# A nanobody against an HTH merR-type domain-containing protein

The target is an HTH merR-type domain-containing protein from Microbacteriaceae.

Target sequence: MRIGEVSRRSGVSARSLRYYEQLGLISSERESNGYRRYDDVAVERAIVIQLLFGMDFPREIVTSVLACTGDAPAEAHDALAEQLTRVREDLSARIATLTATRRSIDEFLAERAA

Starting nanobody, numbered sequentially like the target: EVQLVESGGGLVQAGESLRLSCAASGSISGYLFMGWYRQPPGKQREGVAAIFLGINTRYAESVKGRFAISKANAKNTVYLQMNSLRPEDTAVYYCKVWTGSASYWGQGTQVTVSS

The predicted pose of the binder on its target:
Amino acid sequence: MRIGEVSRRSGVSARSLRYYEQLGLISSERESNGYRRYDDVAVERAIVIQLLFGMDFPREIVTSVLACTGDAPAEAHDALAEQLTRVREDLSARIATLTATRRSIDEFLAERAA
Amino acid sequence: EVQLVESGGGLVQAGESLRLSCAASGSISGYLFMGWYRQPPGKQREGVAAIFLGINTRYAESVKGRFAISKANAKNTVYLQMNSLRPEDTAVYYCKVWTGSASYWGQGTQVTVSS
């Protein structure tokens, strides 16, 4: 599968895919014609990487999630769990703030309708 | 190694519903991808529905609003609820997972929708 098809199927731009490859988050092999070929999970991997970055996860978390498979040692899983706990706490605080903002907008709109 | 067993296929009339199940031999919590594919008669296998990171769902355009993917971590099972079935949904349906290190396929379950 070539980069253009990975991009089309994943919805991740070719620029982002090359960036992910630079970071070592995805890999490809060169064919005899010089073109890069991606494997059959490249689409799913690109989507996961984009989702993690889009969730404002630090780059260390994205790397850890992709490295922390079922084969990783227990220490790696514990370290990732600690990192994710801190991210969860930050997300909870942000959700509370956004919820309060939405409530304020709802109240403003309700008052104008009255 | 993960083994996947699909079930719940069969013969139904157009407009009816089916629910497919995909039972994994191990824990599905932490899988980076879980999804359903289908292979219509004489055609290539195509993606139907997927869960990424255990929470982000995506659907093929042809099934949006009719199919719903879900999971039960406690049962190590992924589901595909198929509503308003059409004859063109006739296919062998396959479950696929990506644990992060490797991907695995089930053997498939037949769904036949008659008009």

Every structure and every verdict on binding here comes from computation, and none has been measured.

## The CDR1 contact and the CDR3 margin

The first step, p.Phe33His in the nanobody's CDR1, is predicted to bind worse than the starting design. Phe33 lies against Glu44, a helix residue of the target, whereas the histidine variant yields no reliable model of the complex. The smaller, more polar ring may fit less well in these surroundings, and the change is dropped.

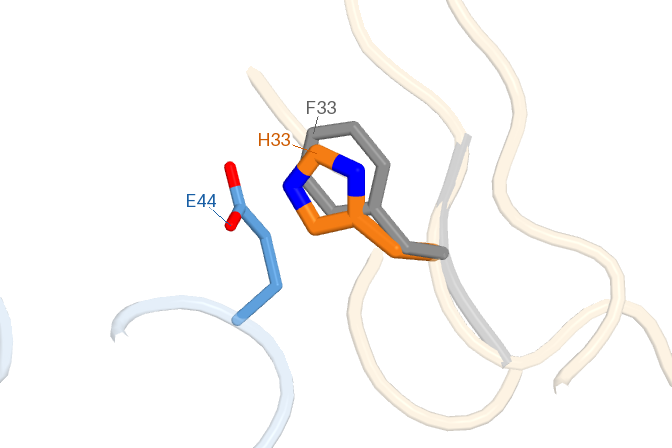
The p.Phe33His variant is laid onto the earlier pose beside Glu44, with the old side chain gray, the new one orange and target residues blue. Only one of the repeated predictions is pictured each time, with dashes for its possible hydrogen bonds; the discussion ignores those that don't recur across predictions.

With p.Ser101Thr in CDR3, predicted affinity falls. Ser101 only grazes the target's Thr69 and Asp71, and the threonine variant cannot be placed with confidence. Such light contacts do not explain why an added methyl group should matter. Serine stays.

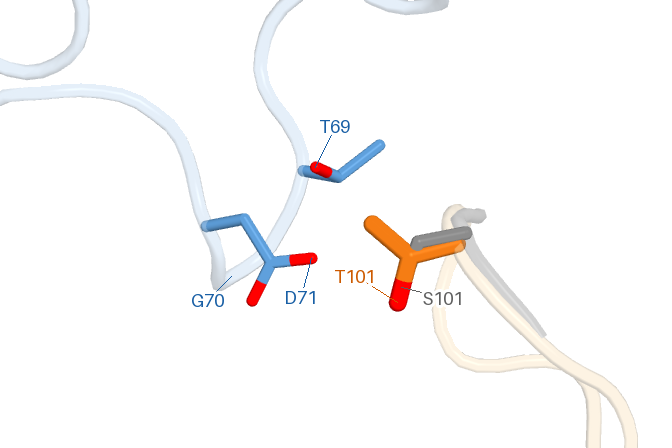
The p.Ser101Thr variant is superposed on the earlier pose near target Thr69, Gly70 and Asp71.

## CDR2 and CDR1 along the Glu44 helix

The next step combines p.Arg58Tyr in CDR2 with p.Ala102Val and p.Ser103Ala in CDR3, and it underperforms in silico. Arg58 hydrogen-bonds to the backbone of the target's Ser10 and rests on its Ile47. Ala102 has no lasting contact, and Ser103 just brushes the target's Val41. The variant has no dependable binding geometry. Losing the arginine's reach and hydrogen bond is a plausible cause, but the three changes cannot be separated, and none is kept.

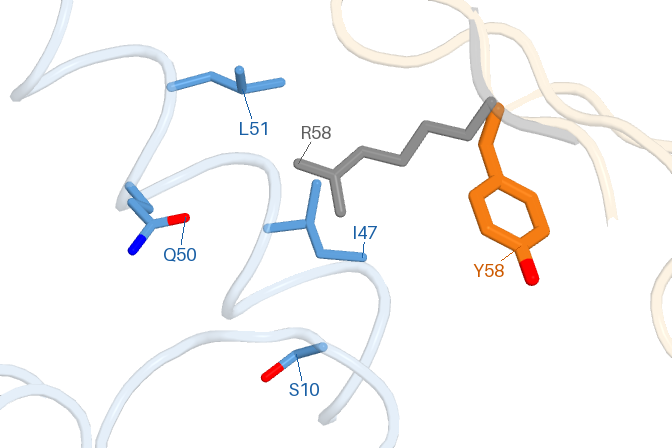
The p.Arg58Tyr change is shown on the earlier pose with target Ser10, Ile47, Gln50 and Leu51.

The CDR2 change p.Phe52Tyr is predicted to bind far better. Phenylalanine and tyrosine both sit against the target's Glu44, Ile47 and Leu51, so the contacts alone do not account for the gain. Tyrosine keeps the aromatic face and adds a hydroxyl, which may suit a surface where an acid borders aliphatic side chains, although no hydrogen bond from it is evident. This variant becomes the best design so far.

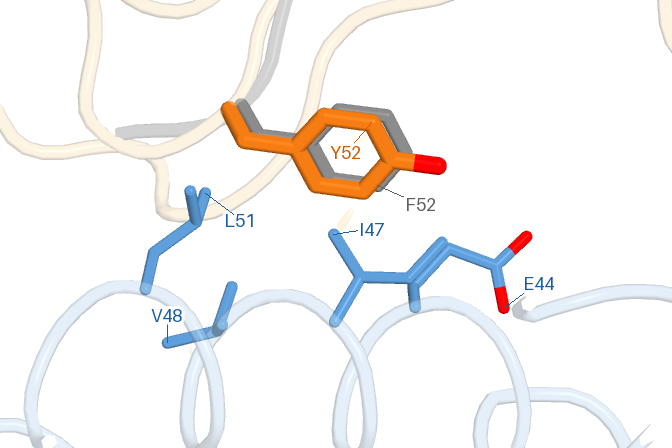
The p.Phe52Tyr change is shown against target Glu44, Ile47, Val48 and Leu51.

Back in CDR1, p.Phe33Glu is expected to reduce affinity. It replaces a ring lying on the target's Glu44 with a negative charge close to that same acid. The hydrogen bond from framework Tyr37 to Glu44 disappears, as do those from the nanobody's Lys96 to the backbone of target Asp40 and from its Ser103 to Asp40. Repulsion between the carboxylates probably unsettles this polar network. The design keeps Phe33.

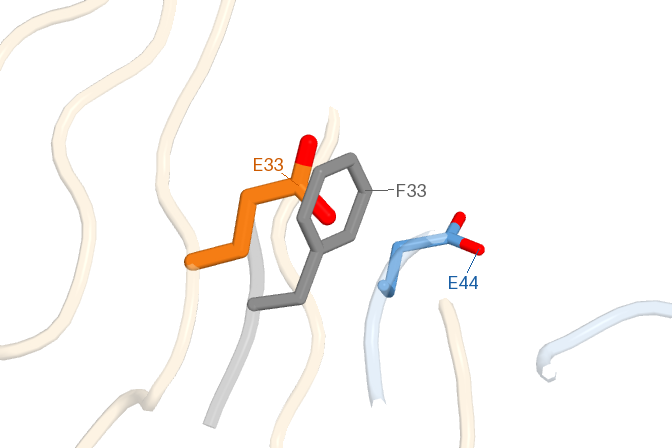
The p.Phe33Glu change is shown next to target Glu44.

Predicted affinity falls steeply when p.Arg58Asn in CDR2 is joined by p.Trp98Lys and p.Gly100Gln in CDR3. Before these changes, Arg58 reaches the target's Ser10 and Ile47, Trp98 covers its Val41, Glu44, Arg45 and Val48, and Gly100 lightly meets its Arg45, Leu66 and Thr69. Afterward, no convincing complex emerges. Asparagine may be too short, lysine brings a positive charge near Arg45, and glutamine needs room that glycine does not. Any of these could contribute, and all three changes are set aside.

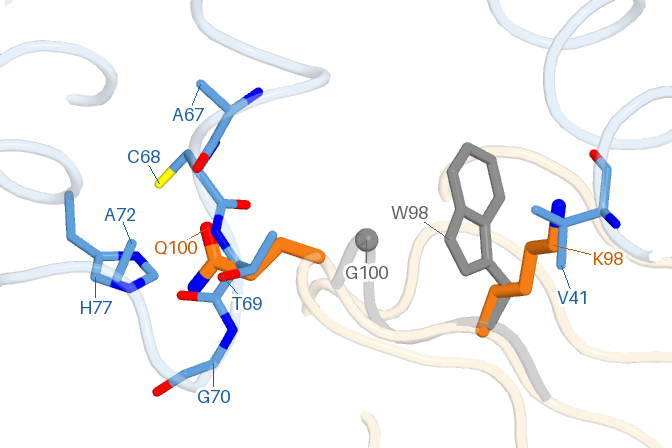
The p.Trp98Lys and p.Gly100Gln changes are laid onto the earlier pose, with target residues including Val41, Thr69 and Gly70.

## CDR2 at the aliphatic patch

A variant carrying p.Leu53Pro is predicted to bind much worse. Leu53 in CDR2 nestles among the target's Val48, Leu51 and Leu52, a natural hydrophobic match, while the proline variant finds no settled position. Proline has less reach and restricts the backbone, so it may spoil both the packing and the shape of the loop. Leucine is retained.

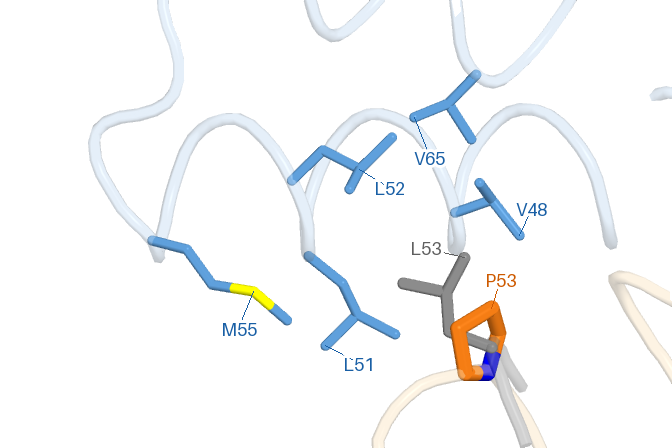
The p.Leu53Pro variant is overlaid on the earlier pose among target Val48, Leu51, Leu52, Met55 and Val65.

Next door, p.Tyr52Glu underperforms in silico by a wide margin and is discarded. The tyrosine spans the target's Glu44, Ile47 and Leu51, but with glutamate the arrangement of the two proteins is uncertain. A carboxylate seems ill suited on both sides, since it would repel Glu44 and be costly to bury against the aliphatic residues.

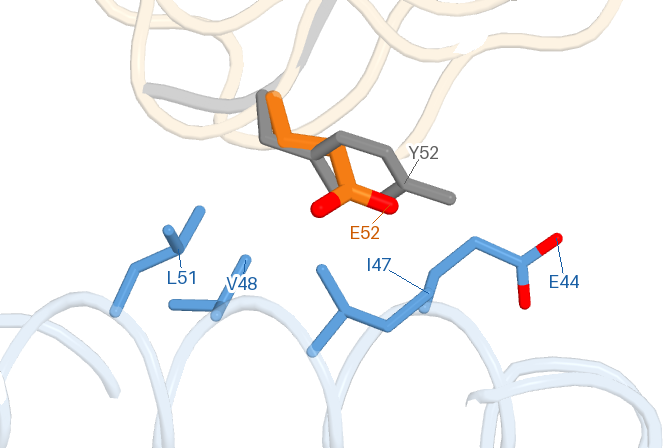
The p.Tyr52Glu variant is placed on the earlier pose facing target Glu44, Ile47, Val48 and Leu51.

At the same position, p.Tyr52Leu is expected to reduce affinity greatly. The ring's contacts with the target's Glu44, Ile47 and Leu51 again give way to an unreliable model, although leucine is uncharged. Hydrophobicity alone therefore appears insufficient. Taken together, the four residues tried here suggest a preference for a broad aromatic ring with a polar tip, and Tyr52 remains.

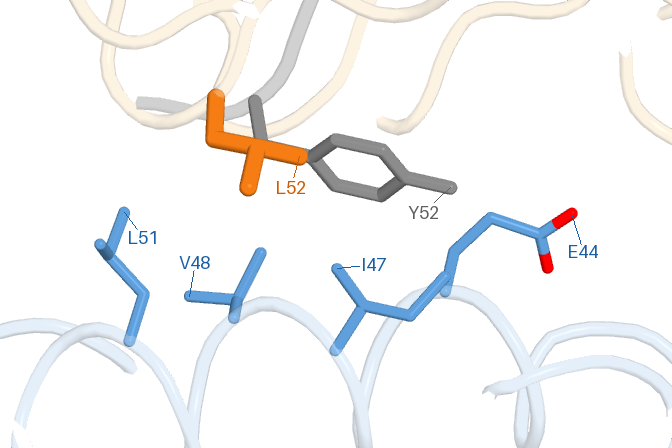
The p.Tyr52Leu change is shown with target Glu44, Ile47, Val48 and Leu51.

## CDR3 and the rings beside the helix

The following step brings together p.Phe33His in CDR1 and p.Trp98Ile and p.Thr99Arg in CDR3, and predicted affinity rises. His33 lies on the target's Glu44 as phenylalanine did. Ile98 keeps the tryptophan's contacts with the target's Val41 and Glu44 but gives up Arg45 and Val48, and the nanobody's Leu32 now settles onto Glu44, Arg45 and Val48. Whereas Thr99 only skimmed the target's Thr69 and Gly70, Arg99 forms a salt bridge with its Asp71.

These gains come with losses: the nanobody's Leu53 leaves target Leu51, and its Lys96 and Ser103 lose their hydrogen bonds to target Asp40. The salt bridge is an attractive explanation for the net benefit, but this step cannot assign credit. His33, unfavorable alone in the starting design, may be helped by its new surroundings or merely tolerated. All three changes pass into the best design so far.

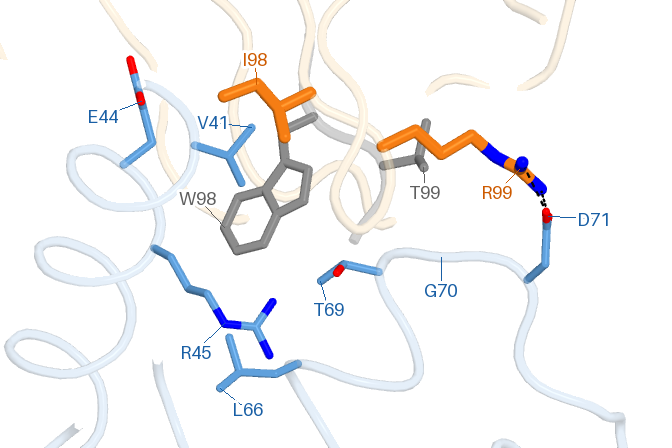
The p.Trp98Ile and p.Thr99Arg changes are shown with target residues including Val41, Glu44, Arg45 and Asp71.

Combining p.His33Leu, p.Tyr52Phe and p.Arg58His gives a nanobody that is predicted to bind far worse. In the parent, His33 meets the target's Glu44, Tyr52 now covers its Glu44, Ile47 and Val48, and Arg58 engages its Ser10 backbone and Ile47. No trustworthy complex is obtained for the variant. Undoing the favorable tyrosine change is a likely contributor, though the other two changes may also cost something. None is carried forward.

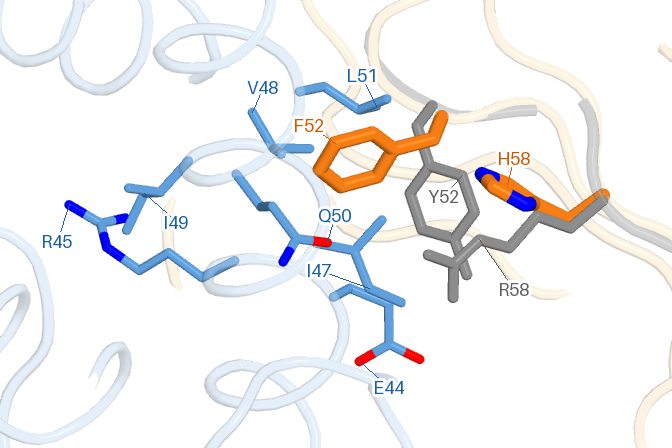
The p.Tyr52Phe and p.Arg58His changes are superposed on the earlier pose, with target residues including Glu44, Ile47, Val48 and Leu51.

## CDR2 near Leu51 and Met55

The single change p.Ile55Phe outperforms the best design so far in silico and takes its place. The nanobody's Ile55 hardly reaches the target's Met55, whereas Phe55 lies against both Met55 and Leu51. The larger ring probably buries more of this nonpolar surface, and methionine's flexible, polarizable side chain is often a good partner for an aromatic face.

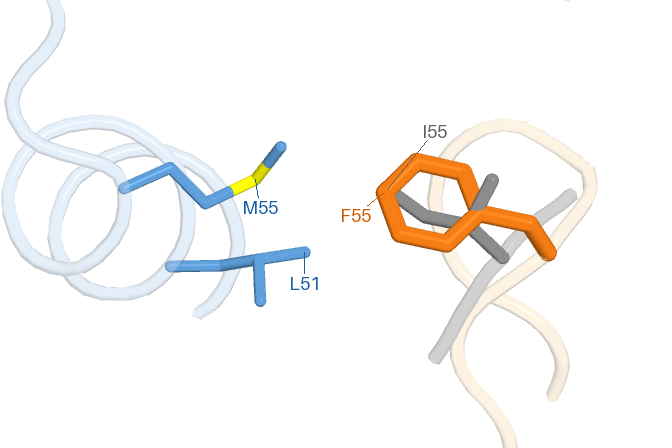
The p.Ile55Phe change is shown against target Leu51 and Met55.

## Side chains around the central helix and the Asp71 loop

Predicted affinity drops sharply with p.Ile98Gly in CDR3. Ile98 rests on the target's Val41 and Glu44, and without its side chain the nanobody has no well-defined placement. Glycine would leave a gap and loosen the loop. Since both tryptophan and isoleucine support a modelled complex, the position seems to need nonpolar bulk more than one particular shape. Ile98 is kept.

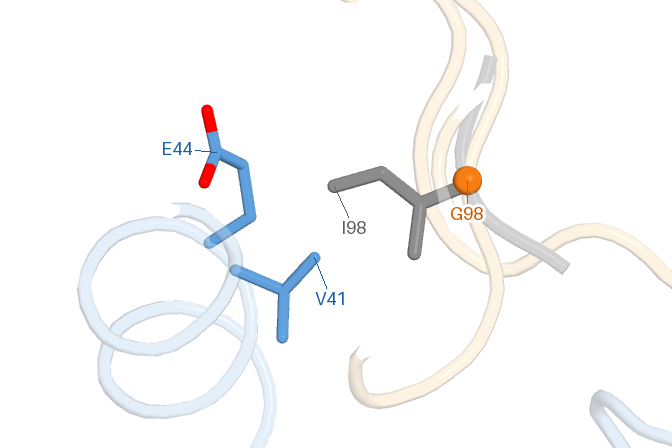
The p.Ile98Gly variant is laid onto the earlier pose beside target Val41 and Glu44.

In CDR2, p.Asn56Asp leaves predicted affinity about the same. Both side chains touch the target's Leu51. They are nearly identical in shape, and the added charge perhaps stays exposed to solvent. With no clear gain, the design retains Asn56.

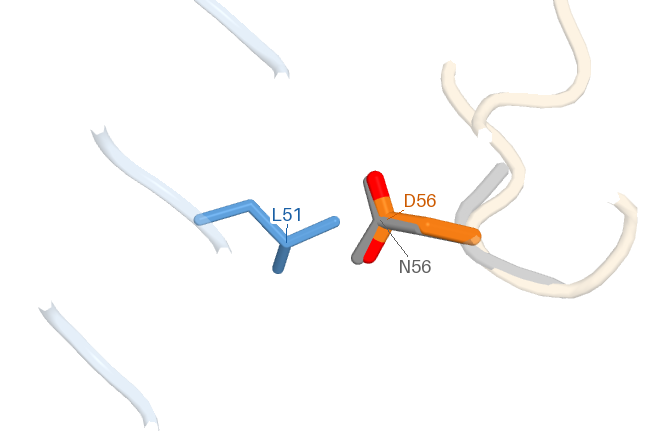
The p.Asn56Asp change is shown beside target Leu51.

The CDR3 change p.Arg99Ser is expected to reduce affinity severely. The salt bridge to the target's Asp71 is lost, and serine only brushes its Thr69 and Gly70, much as threonine did. Because this change is made alone, it supports the inference that arginine's length and positive charge contributed to the earlier three-change gain. Arg99 stays.

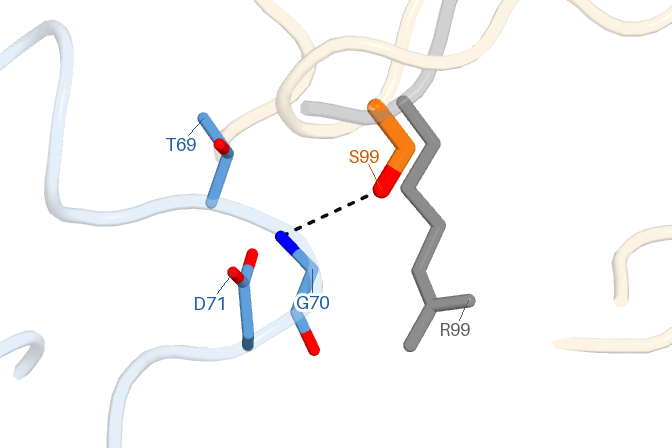
The p.Arg99Ser change is shown near target Thr69, Gly70 and Asp71.

With p.Ser101Ile, also in CDR3, the nanobody performs about equally in silico. Ser101 at this stage grazes the target's Val41 and Arg45, while isoleucine makes firmer contact with Arg45. The extra packing brings no evident benefit, possibly because it lies at the exposed rim of the interface, and the change is not adopted.

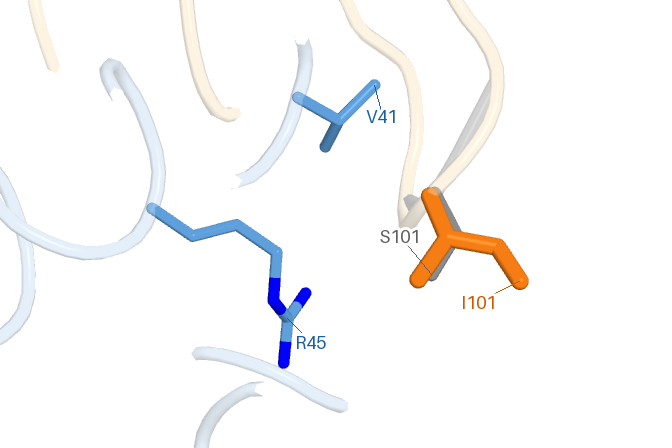
The p.Ser101Ile change is shown with target Val41 and Arg45.

## The assembled interface

The best design overall carries p.Phe33His, p.Phe52Tyr, p.Ile55Phe, p.Trp98Ile and p.Thr99Arg. It is predicted to bind far better than the starting nanobody, and its interface is modelled with confidence.

Final nanobody: EVQLVESGGGLVQAGESLRLSCAASGSISGYLHMGWYRQPPGKQREGVAAIYLGFNTRYAESVKGRFAISKANAKNTVYLQMNSLRPEDTAVYYCKVIRGSASYWGQGTQVTVSS

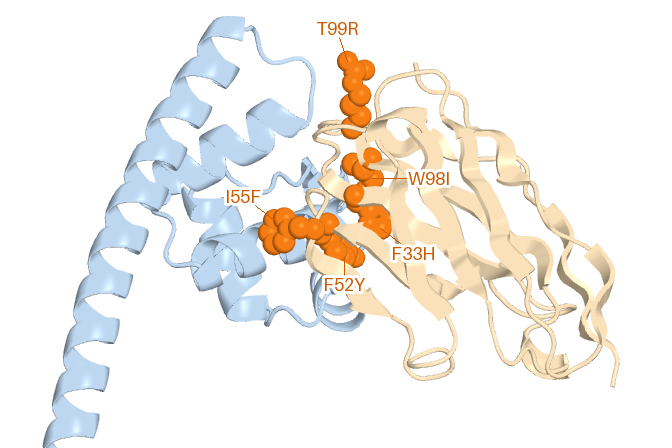
The whole final complex is shown with the target pale blue, the nanobody pale orange and the side chains that differ from the start as orange spheres.

The predictions favor a binder that surrounds the target's Glu44 with complementary groups. The nanobody's Lys96 supplies a salt bridge and Tyr37 a hydrogen bond, while Leu32, His33, Tyr52 and Ile98 pack around the acid. Position 52 does best with tyrosine, which also covers target Ile47 and Val48, and position 98 appears to need a substantial nonpolar side chain.

On the neighboring hydrophobic surface, the models favor Leu53 against the target's Val48, Leu52 and Val65, and Phe55 against its Leu51 and Met55. Toward the target's Asp71 loop, they favor a long, positive side chain at position 99, next to a backbone hydrogen bond between the nanobody's Gly100 and target Thr69. Arg58, which rests on target Ile47, is prudent to keep, although it is only ever replaced alongside other changes. Position 56 accepts aspartate and position 101 isoleucine without predicted gain.

The predictions disfavor acids at positions 33 and 52 near the target's Glu44, loss of the ring at 52, proline at 53, glycine at 98 and a short, neutral side chain at 99.